User: The target is murein DD-endopeptidase MepS/murein LD-carboxypeptidase.

Target sequence: MTPEQSKIVLIARSWIGTPYVHQASTKGAGSDCLGLVRGVWRELFGQEPEQVPAYSMDWSEPQGEERMMSAACRHLIEARDGAIEAGDVLLFRMRQGAVAKHVGIVTEAENARFVHAYSGHGVVESRLSLPWAKRLVTRFKFPVEGS

Starting nanobody, numbered sequentially along its chain: EVQLVESGGGVVQPGGSLRLSCAASGFTVSSAAMYWYRQAAGIERELIASISIQGTTNYVDSVKGRFTISRDNSENTMYLQMNSLRAEDTGLYYCAKNSLYPGWGGRYRRRAKDVWGQGTLVTVSS

The two are predicted to dock like this:
Amino acid sequence: MTPEQSKIVLIARSWIGTPYVHQASTKGAGSDCLGLVRGVWRELFGQEPEQVPAYSMDWSEPQGEERMMSAACRHLIEARDGAIEAGDVLLFRMRQGAVAKHVGIVTEAENARFVHAYSGHGVVESRLSLPWAKRLVTRFKFPVEGS
Amino acid sequence: EVQLVESGGGVVQPGGSLRLSCAASGFTVSSAAMYWYRQAAGIERELIASISIQGTTNYVDSVKGRFTISRDNSENTMYLQMNSLRAEDTGLYYCAKNSLYPGWGGRYRRRAKDVWGQGTLVTVSS
Repeated sequence: MTPEQSKIVLIARSWIGTPYVHQASTKGAGSDCLGLVRGVWRELFGQEPEQVPAYSMDWSEPQGEERMMSAACRHLIEARDGAIEAGDVLLFRMRQGAVAKHVGIVTEAENARFVHAYSGHGVVESRLSLPWAKRLVTRFKFPVEGS
Repeated sequence: EVQLVESGGGVVQPGGSLRLSCAASGFTVSSAAMYWYRQAAGIERELIASISIQGTTNYVDSVKGRFTISRDNSENTMYLQMNSLRAEDTGLYYCAKNSLYPGWGGRYRRRAKDVWGQGTLVTVSS
């Protein structure tokens, strides 16, 4: 792991145990999956780049607009090819035809582990099992170096 | 202009305590995320603790419960309180300041390396 990857992993794991709260982003008190990524961003960079994606996130959006994907493309570096790396942000589509609304952060590349806020469980570390891997749309990197 | 100077290292027996200081100049310690790393001989530097701009602290498992990171804005200094020291804690301890800034679009992104101190040696031996 690079020093930058180590920072991301350390911060992401510190959120484990945070209760699931829709549209929240407060370590220990409440978070949803986007709230986790926003929290890691704030601890890395001190502030968020924009506020609109968090306010616009609606799991029942009638138009099927890919708002989470679009926000990720604006602020993260998409990396479709290559092996997963620690610190990568994984984007999932929870069922065929649905808007991609779930994200997680890779903590161990070799063991394919990631941290995410999962409804009914809060922030937990999971393996990228076959069911999760089937749902993977793409991955992103935080803009910490080399870009 | 930006400088970090570590101090407080020394020789201590297992189970002992030390407090390391990271004196900052050229910026305010609360204005950037800051980090403690350690480096044992022949090994790459290991991130062990962080404090965010908001004051949130994080630790790796090997030091959690034994080490406490803090900062004092009036002294412009970050600290690492190390308790229950073990032989494996021996190494050179560095503080670092985060200097990476994302921008609006690629054109405004500023890329810079972290600022590091020179390190302070901690030796835990009987």

Advisor: All the structures and binding effects described here are computed predictions, not laboratory measurements.

User: What do N58->H, L100->E and P102->A do to the nanobody?

Advisor: The starting design has no reliable placement on the target, so N58 in CDR2 and L100 and P102 in CDR3 have no assignable contacts. The modelled interaction gets weaker. The mutant cannot be placed either, leaving the result unexplained, and the start remains the incumbent, the best design so far.

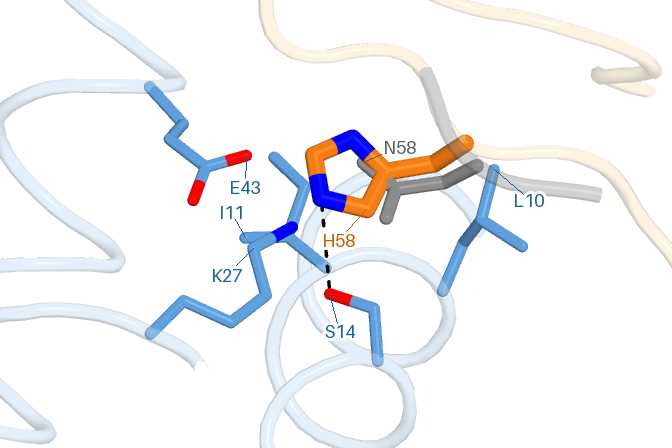
Binder substitution N58->H, with the old side chain gray, the new one orange, and target residues L10, I11, S14, K27 and E43 blue. Here and below, any dashes link polar atoms that lie close in one sampled model; a bond that most other predictions lack is treated as absent in the text.

User: What about Y59->R with A112->L?

Advisor: Neither Y59 in CDR2 nor A112 in CDR3 has a known partner beforehand. The modelled interface improves greatly, and a definite pose appears. Binder L112 rests against target L44, F45 and V144, while its backbone hydrogen-bonds to the backbones of target P143 and E145. Binder R59 only grazes target L10. Leucine plausibly anchors CDR3 by covering a hydrophobic patch that alanine is too short to fill, though the two substitutions are not separated. Both carry forward in the new incumbent.

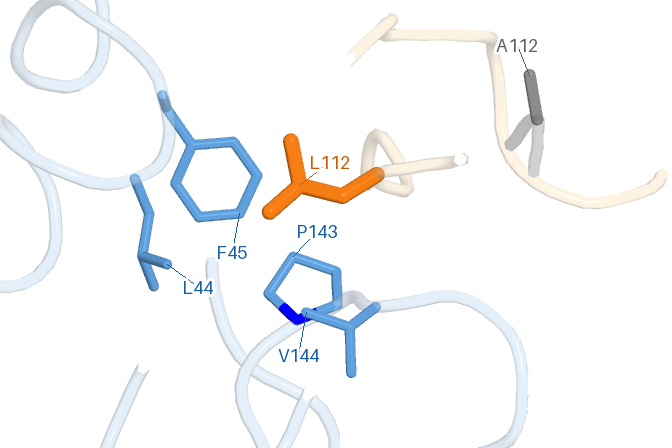
A112->L beside target L44, F45, P143 and V144, with the old binder laid onto the new pose.

User: How do R109->K and D114->Y fare?

Advisor: In CDR3, R109 has no lasting contact, while D114 forms a salt bridge with target K7 but lies near the like-charged target E4. The pair is predicted to be very harmful, and no dependable pose remains. Tyrosine gives up the salt bridge and may be too bulky beside this target helix.

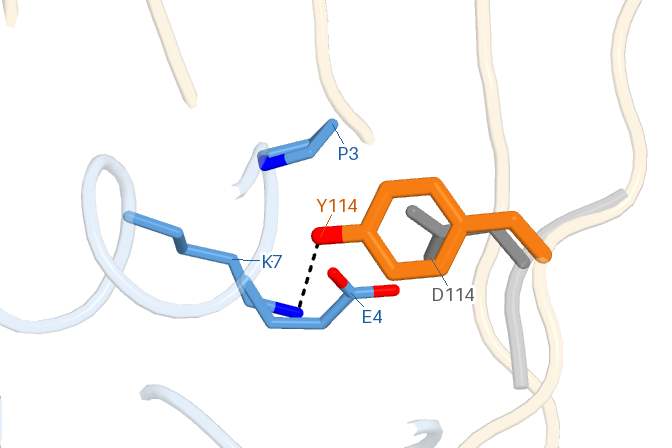
D114->Y with target P3, E4 and K7.

User: And T56->H, R59->M and K113->H?

Advisor: Binder T56 leans on target E43, R59 brushes target L10, and K113 in CDR3 lies against target E145. The modelled interaction gets much weaker, with no trustworthy pose. Histidine may fit poorly at either acidic site, but the three effects cannot be told apart.

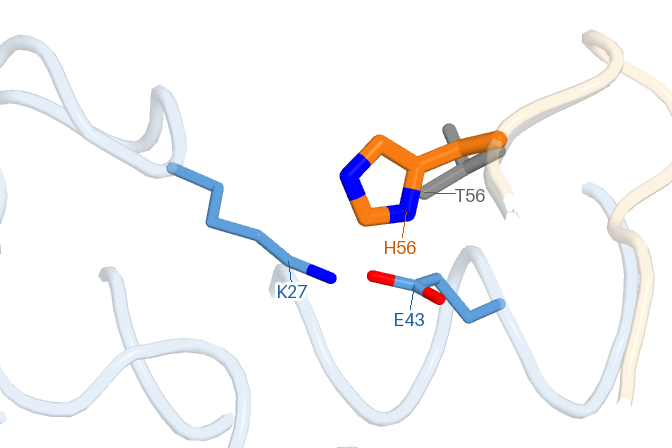
T56->H near target K27 and E43, with the mutant laid onto the incumbent's pose.

User: What happens with N58->H, R111->S and D114->W?

Advisor: In the incumbent, N58 sits against target L10 and hydrogen-bonds to target S14, K27 and E43. Binder R111 rests on target P143, and D114 pairs with target K7. The modelled interface deteriorates sharply, and the placement becomes uncertain. Histidine probably cannot reproduce asparagine's hydrogen-bond geometry, while serine offers less packing surface and tryptophan swaps a charge for bulk.

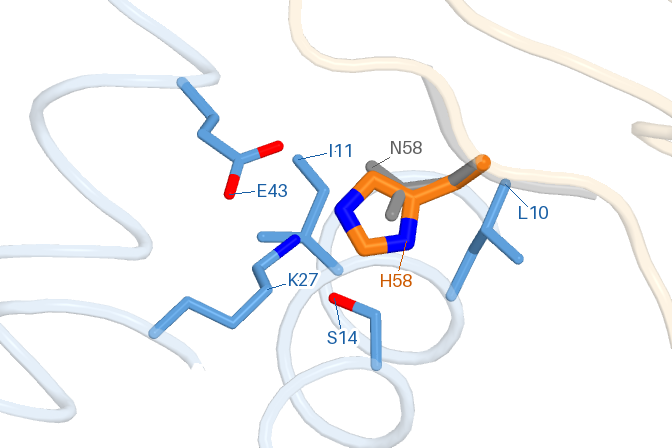
N58->H among target L10, S14, K27 and E43, with the mutant overlaid on the incumbent's pose.

User: What about A33->I, Y35->R and Y108->I?

Advisor: In CDR1, A33 skims target E43 and L44, and Y35 lies against target K7. Binder Y108 just reaches target R74. These substitutions are predicted to be strongly harmful, leaving no reliable pose. Arginine would bring a positive charge close to the target's lysine, and isoleucine might crowd the space around binder position 33.

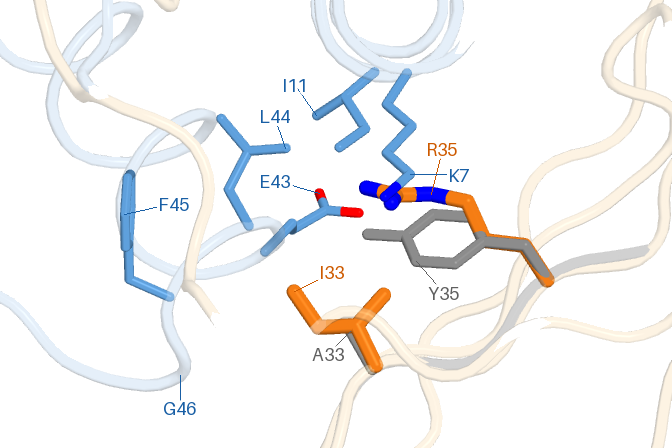
Y35->R and A33->I near target K7, I11, E43, L44 and F45, with the mutant laid onto the incumbent's pose.

User: How about Y101->W, R110->L and D114->E?

Advisor: Binder Y101 has no steady partner, R110 lightly touches target F45 and P143, and D114 sits by target E4 and K7. The modelled interaction becomes far weaker, and the new contacts cannot be determined. Glutamate keeps the negative charge near target E4 and changes its reach, but either of the other substitutions could be responsible.

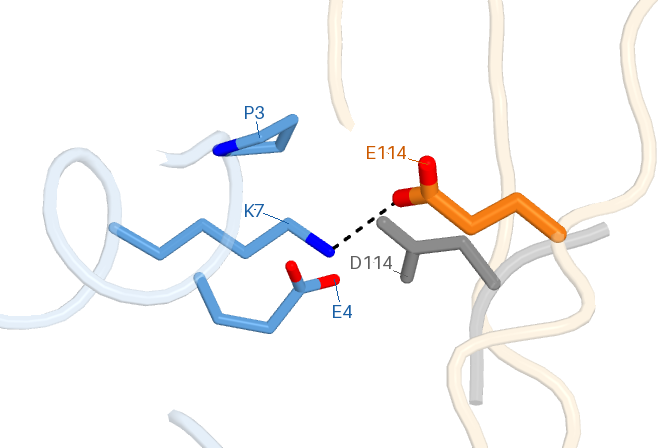
D114->E with target P3, E4 and K7.

User: What do S52->H, R109->N and R110->E do?

Advisor: S52 in CDR2 nestles against target E43. Binder R109 makes no consistent contact, and R110 brushes target F45 and P143. The modelled interface deteriorates badly, with no settled pose. A ring may not fit where serine does, and losing both arginines makes CDR3 less positive, which may suit the region around target E145 less well.

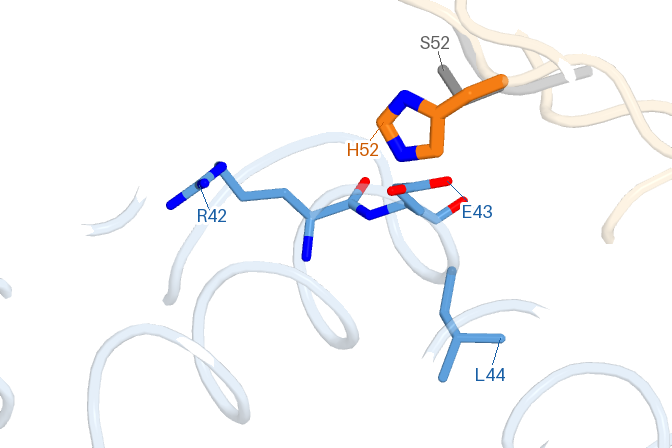
S52->H by target R42, E43 and L44, with the mutant superposed on the incumbent's pose.

User: And S50->Y with R109->Y?

Advisor: S50 in CDR2 only just meets target L10, and binder R109 has no stable partner. The combination is predicted to be highly harmful, and the mutant cannot be placed with confidence. Tyrosine at 50 may need more room than the target helix leaves, although an effect on CDR3 is also possible.

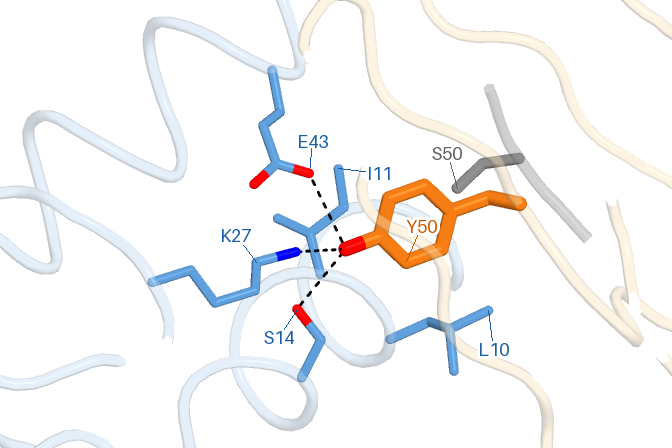
S50->Y with target L10, I11, S14, K27 and E43.

User: What comes of T56->Q and L112->H?

Advisor: Binder T56 contacts target E43, and L112 covers target L44, F45 and V144. The modelled interaction gets weaker, though a pose survives. Binder Q56 still meets target E43, but H112 holds no steady contact, and K113 leaves target E145. New packing of binder N58 on target S14 and binder W104 on target P49 does not compensate. The likely cause is that polar histidine suits the hydrophobic patch poorly.

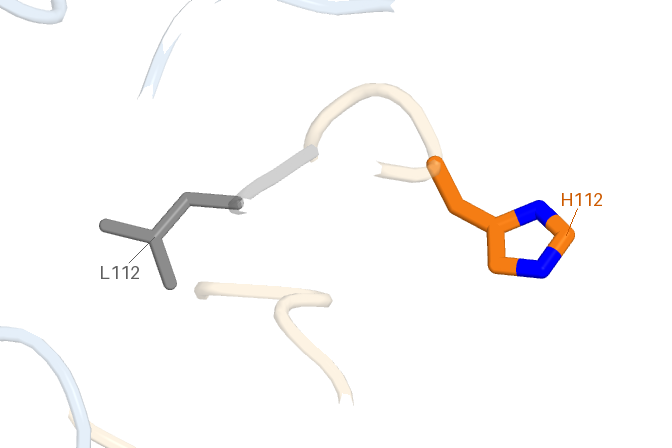
L112->H, with the old binder laid onto the new pose and no target residue close enough to draw.

User: What about R59->Y, W104->P and D114->N?

Advisor: Binder R59 grazes target L10, W104 in CDR3 has no lasting contact, and D114 is both attracted by target K7 and close to the acidic target E4. The modelled interaction gets much stronger, and all three substitutions pass into the new incumbent. Binder N114 hydrogen-bonds to target K7 and makes a backbone hydrogen bond to target E4, while binder R111 gains packing against target V144. Binder Y59 still only grazes target L10, and P104 has no steady partner. Neutral asparagine probably relieves repulsion while keeping a link to the lysine, though proline could also help by stiffening the loop.

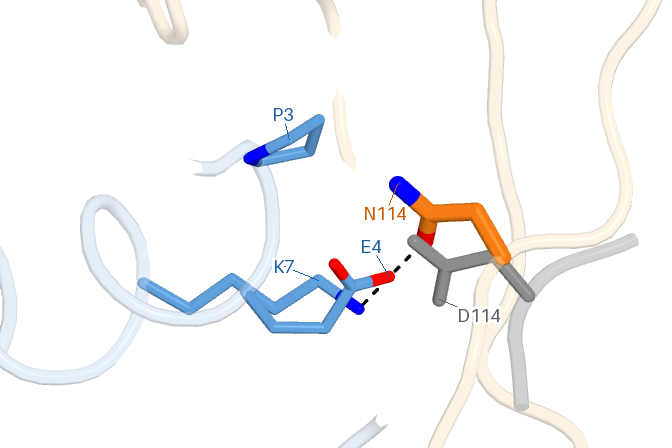
D114->N with target P3, E4 and K7.

User: How do I53->G, L112->A and N114->D fare?

Advisor: I53 in CDR2 skims target F45 and G46, L112 fills the hydrophobic patch, and N114 bonds to target E4 and K7. The modelled interface deteriorates greatly. Binder G53 has no steady contact, A112 merely brushes target E145, and D114 regains its salt bridge along with its like-charged neighbor. A hydrogen bond that the incumbent's R109 makes to the backbone of target L76 also disappears. Lost hydrophobic packing and renewed repulsion probably both contribute.

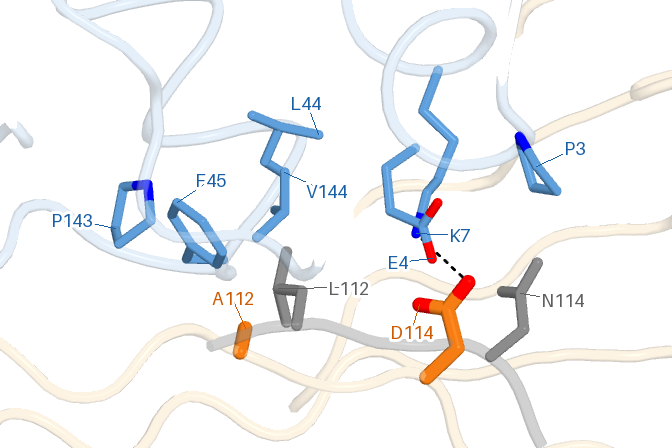
L112->A and N114->D with target E4, K7, L44, F45, P143 and V144.

User: What happens with L100->Y, L112->I and N114->R?

Advisor: Binder L100 rests on target F45, which L112 also contacts, and N114 hydrogen-bonds to target K7. The set is predicted to be very harmful, with no credible pose. Arginine may be repelled by the target's lysine. Tyrosine is larger than leucine and isoleucine branches nearer the backbone, so either could also spoil the packing.

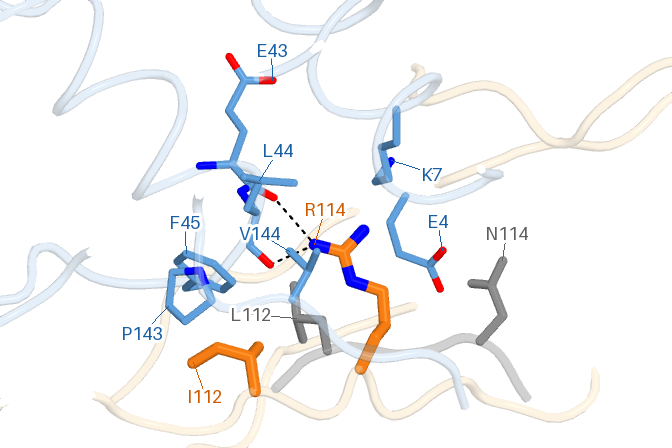
L112->I and N114->R with target E4, K7, L44, F45, P143 and V144.

User: And N58->S with N98->W?

Advisor: Binder N58 bonds to target S14, K27 and E43, while N98 in CDR3 hydrogen-bonds to target K7 and the backbone of target L44. The modelled interaction gets far weaker, and the pose is no longer reliable. Serine is probably too short to span the same partners, and tryptophan replaces a compact amide linking two target helices with a large ring system.

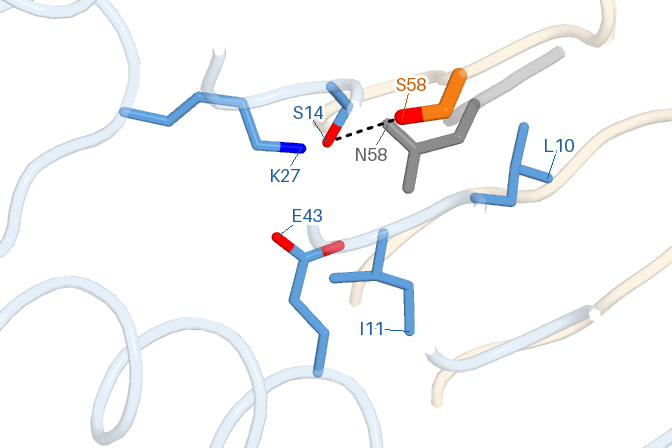
N58->S with target L10, I11, S14, K27 and E43.

User: What do R109->I, L112->W and N114->K do?

Advisor: The incumbent's R109 bonds to the backbone of target L76 and lies against target P143. Its L112 occupies the hydrophobic patch, and N114 engages target E4 and K7. The modelled interface deteriorates severely, leaving no clear placement. Isoleucine has no side-chain hydrogen-bond donor, tryptophan may overfill the patch, and lysine may be repelled by target K7.

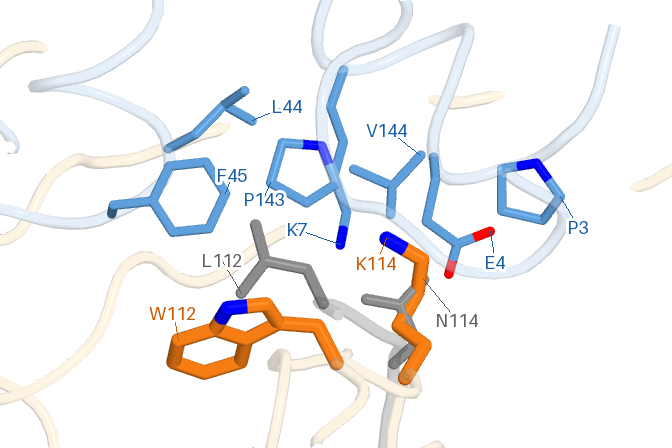
L112->W and N114->K near target E4, K7, L44, F45 and V144, with the mutant laid onto the incumbent's pose.

User: How about L112->H with N114->F?

Advisor: Binder L112 presses against target L44, F45 and V144, and N114 bonds to target E4 and K7. Together the substitutions are predicted to be strongly harmful, and no firm pose emerges. Each plausibly mismatches its site, with a polar ring facing hydrophobic residues and a nonpolar ring facing charged ones.

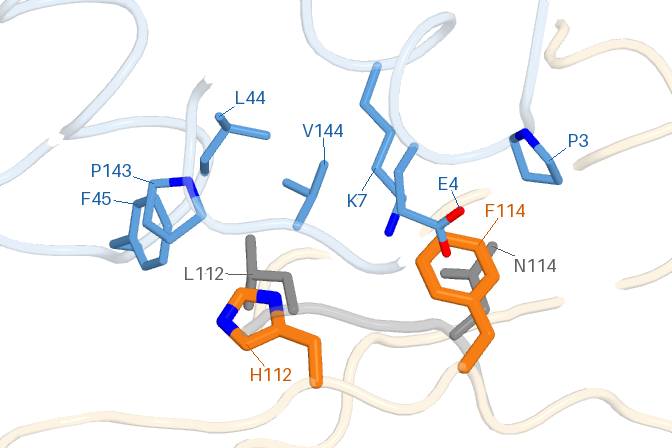
L112->H and N114->F near target E4, K7, L44, F45 and V144, with the mutant overlaid on the incumbent's pose.

User: What about N58->M and R109->Q?

Advisor: Binder N58 hydrogen-bonds to target S14, K27 and E43, and R109 reaches target L76 and P143. The modelled interaction becomes much weaker, without a dependable pose. Methionine cannot replace the amide's hydrogen bonds, and glutamine is shorter than arginine, so either loss could matter.

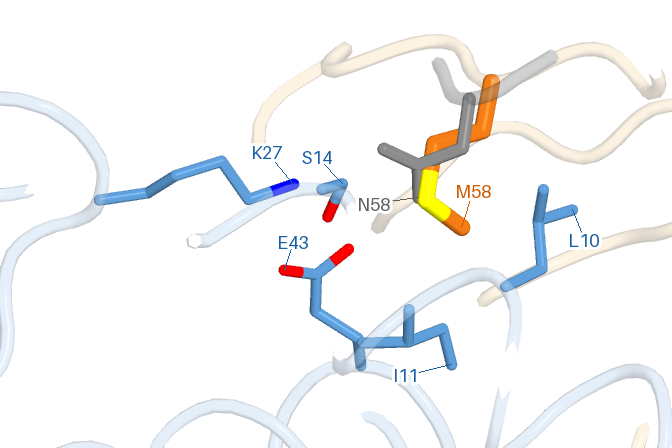
N58->M with target L10, I11, S14, K27 and E43.

User: Which design ranks best overall?

Advisor: It is the incumbent carrying W104->P, A112->L and D114->N relative to the start, with position 59 back to tyrosine. Its modelled interaction is far stronger than the start's, and its interface is predicted with confidence.

Best design: EVQLVESGGGVVQPGGSLRLSCAASGFTVSSAAMYWYRQAAGIERELIASISIQGTTNYVDSVKGRFTISRDNSENTMYLQMNSLRAEDTGLYYCAKNSLYPGPGGRYRRRLKNVWGQGTLVTVSS

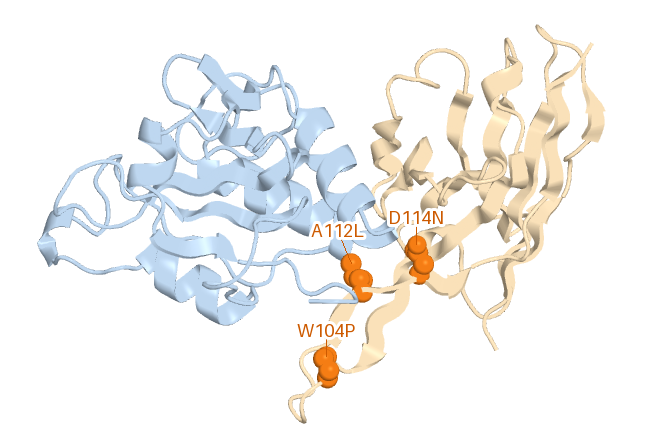
The whole final complex, with the target pale blue, the binder pale orange, and the side chains that differ from the start as orange spheres.

User: What does this target want from a binder?

Advisor: The predictions favor a hydrophobic anchor supported by compact, neutral hydrogen-bonding residues, although every mutant combines substitutions, so individual roles are inferred. Leucine at binder position 112 fits target L44, F45 and V144, with its backbone paired to target P143 and E145. Asparagine suits binder position 114 by target E4 and K7, position 58 by target S14, K27 and E43, and position 98 between target K7 and L44.

Around these, binder L100 covers target F45, while binder Y101, R109, R111 and K113 line the target's C-terminal loop. Binder Y35 and framework residues Y37, L47 and W116 lie along the target's first helix.

The predictions disfavor charged or aromatic side chains at binder position 114, anything smaller, bulkier, more polar or differently branched than leucine at 112, and loss of the amides at 58 and 98. They also favor keeping binder positions 33, 50 and 52 small.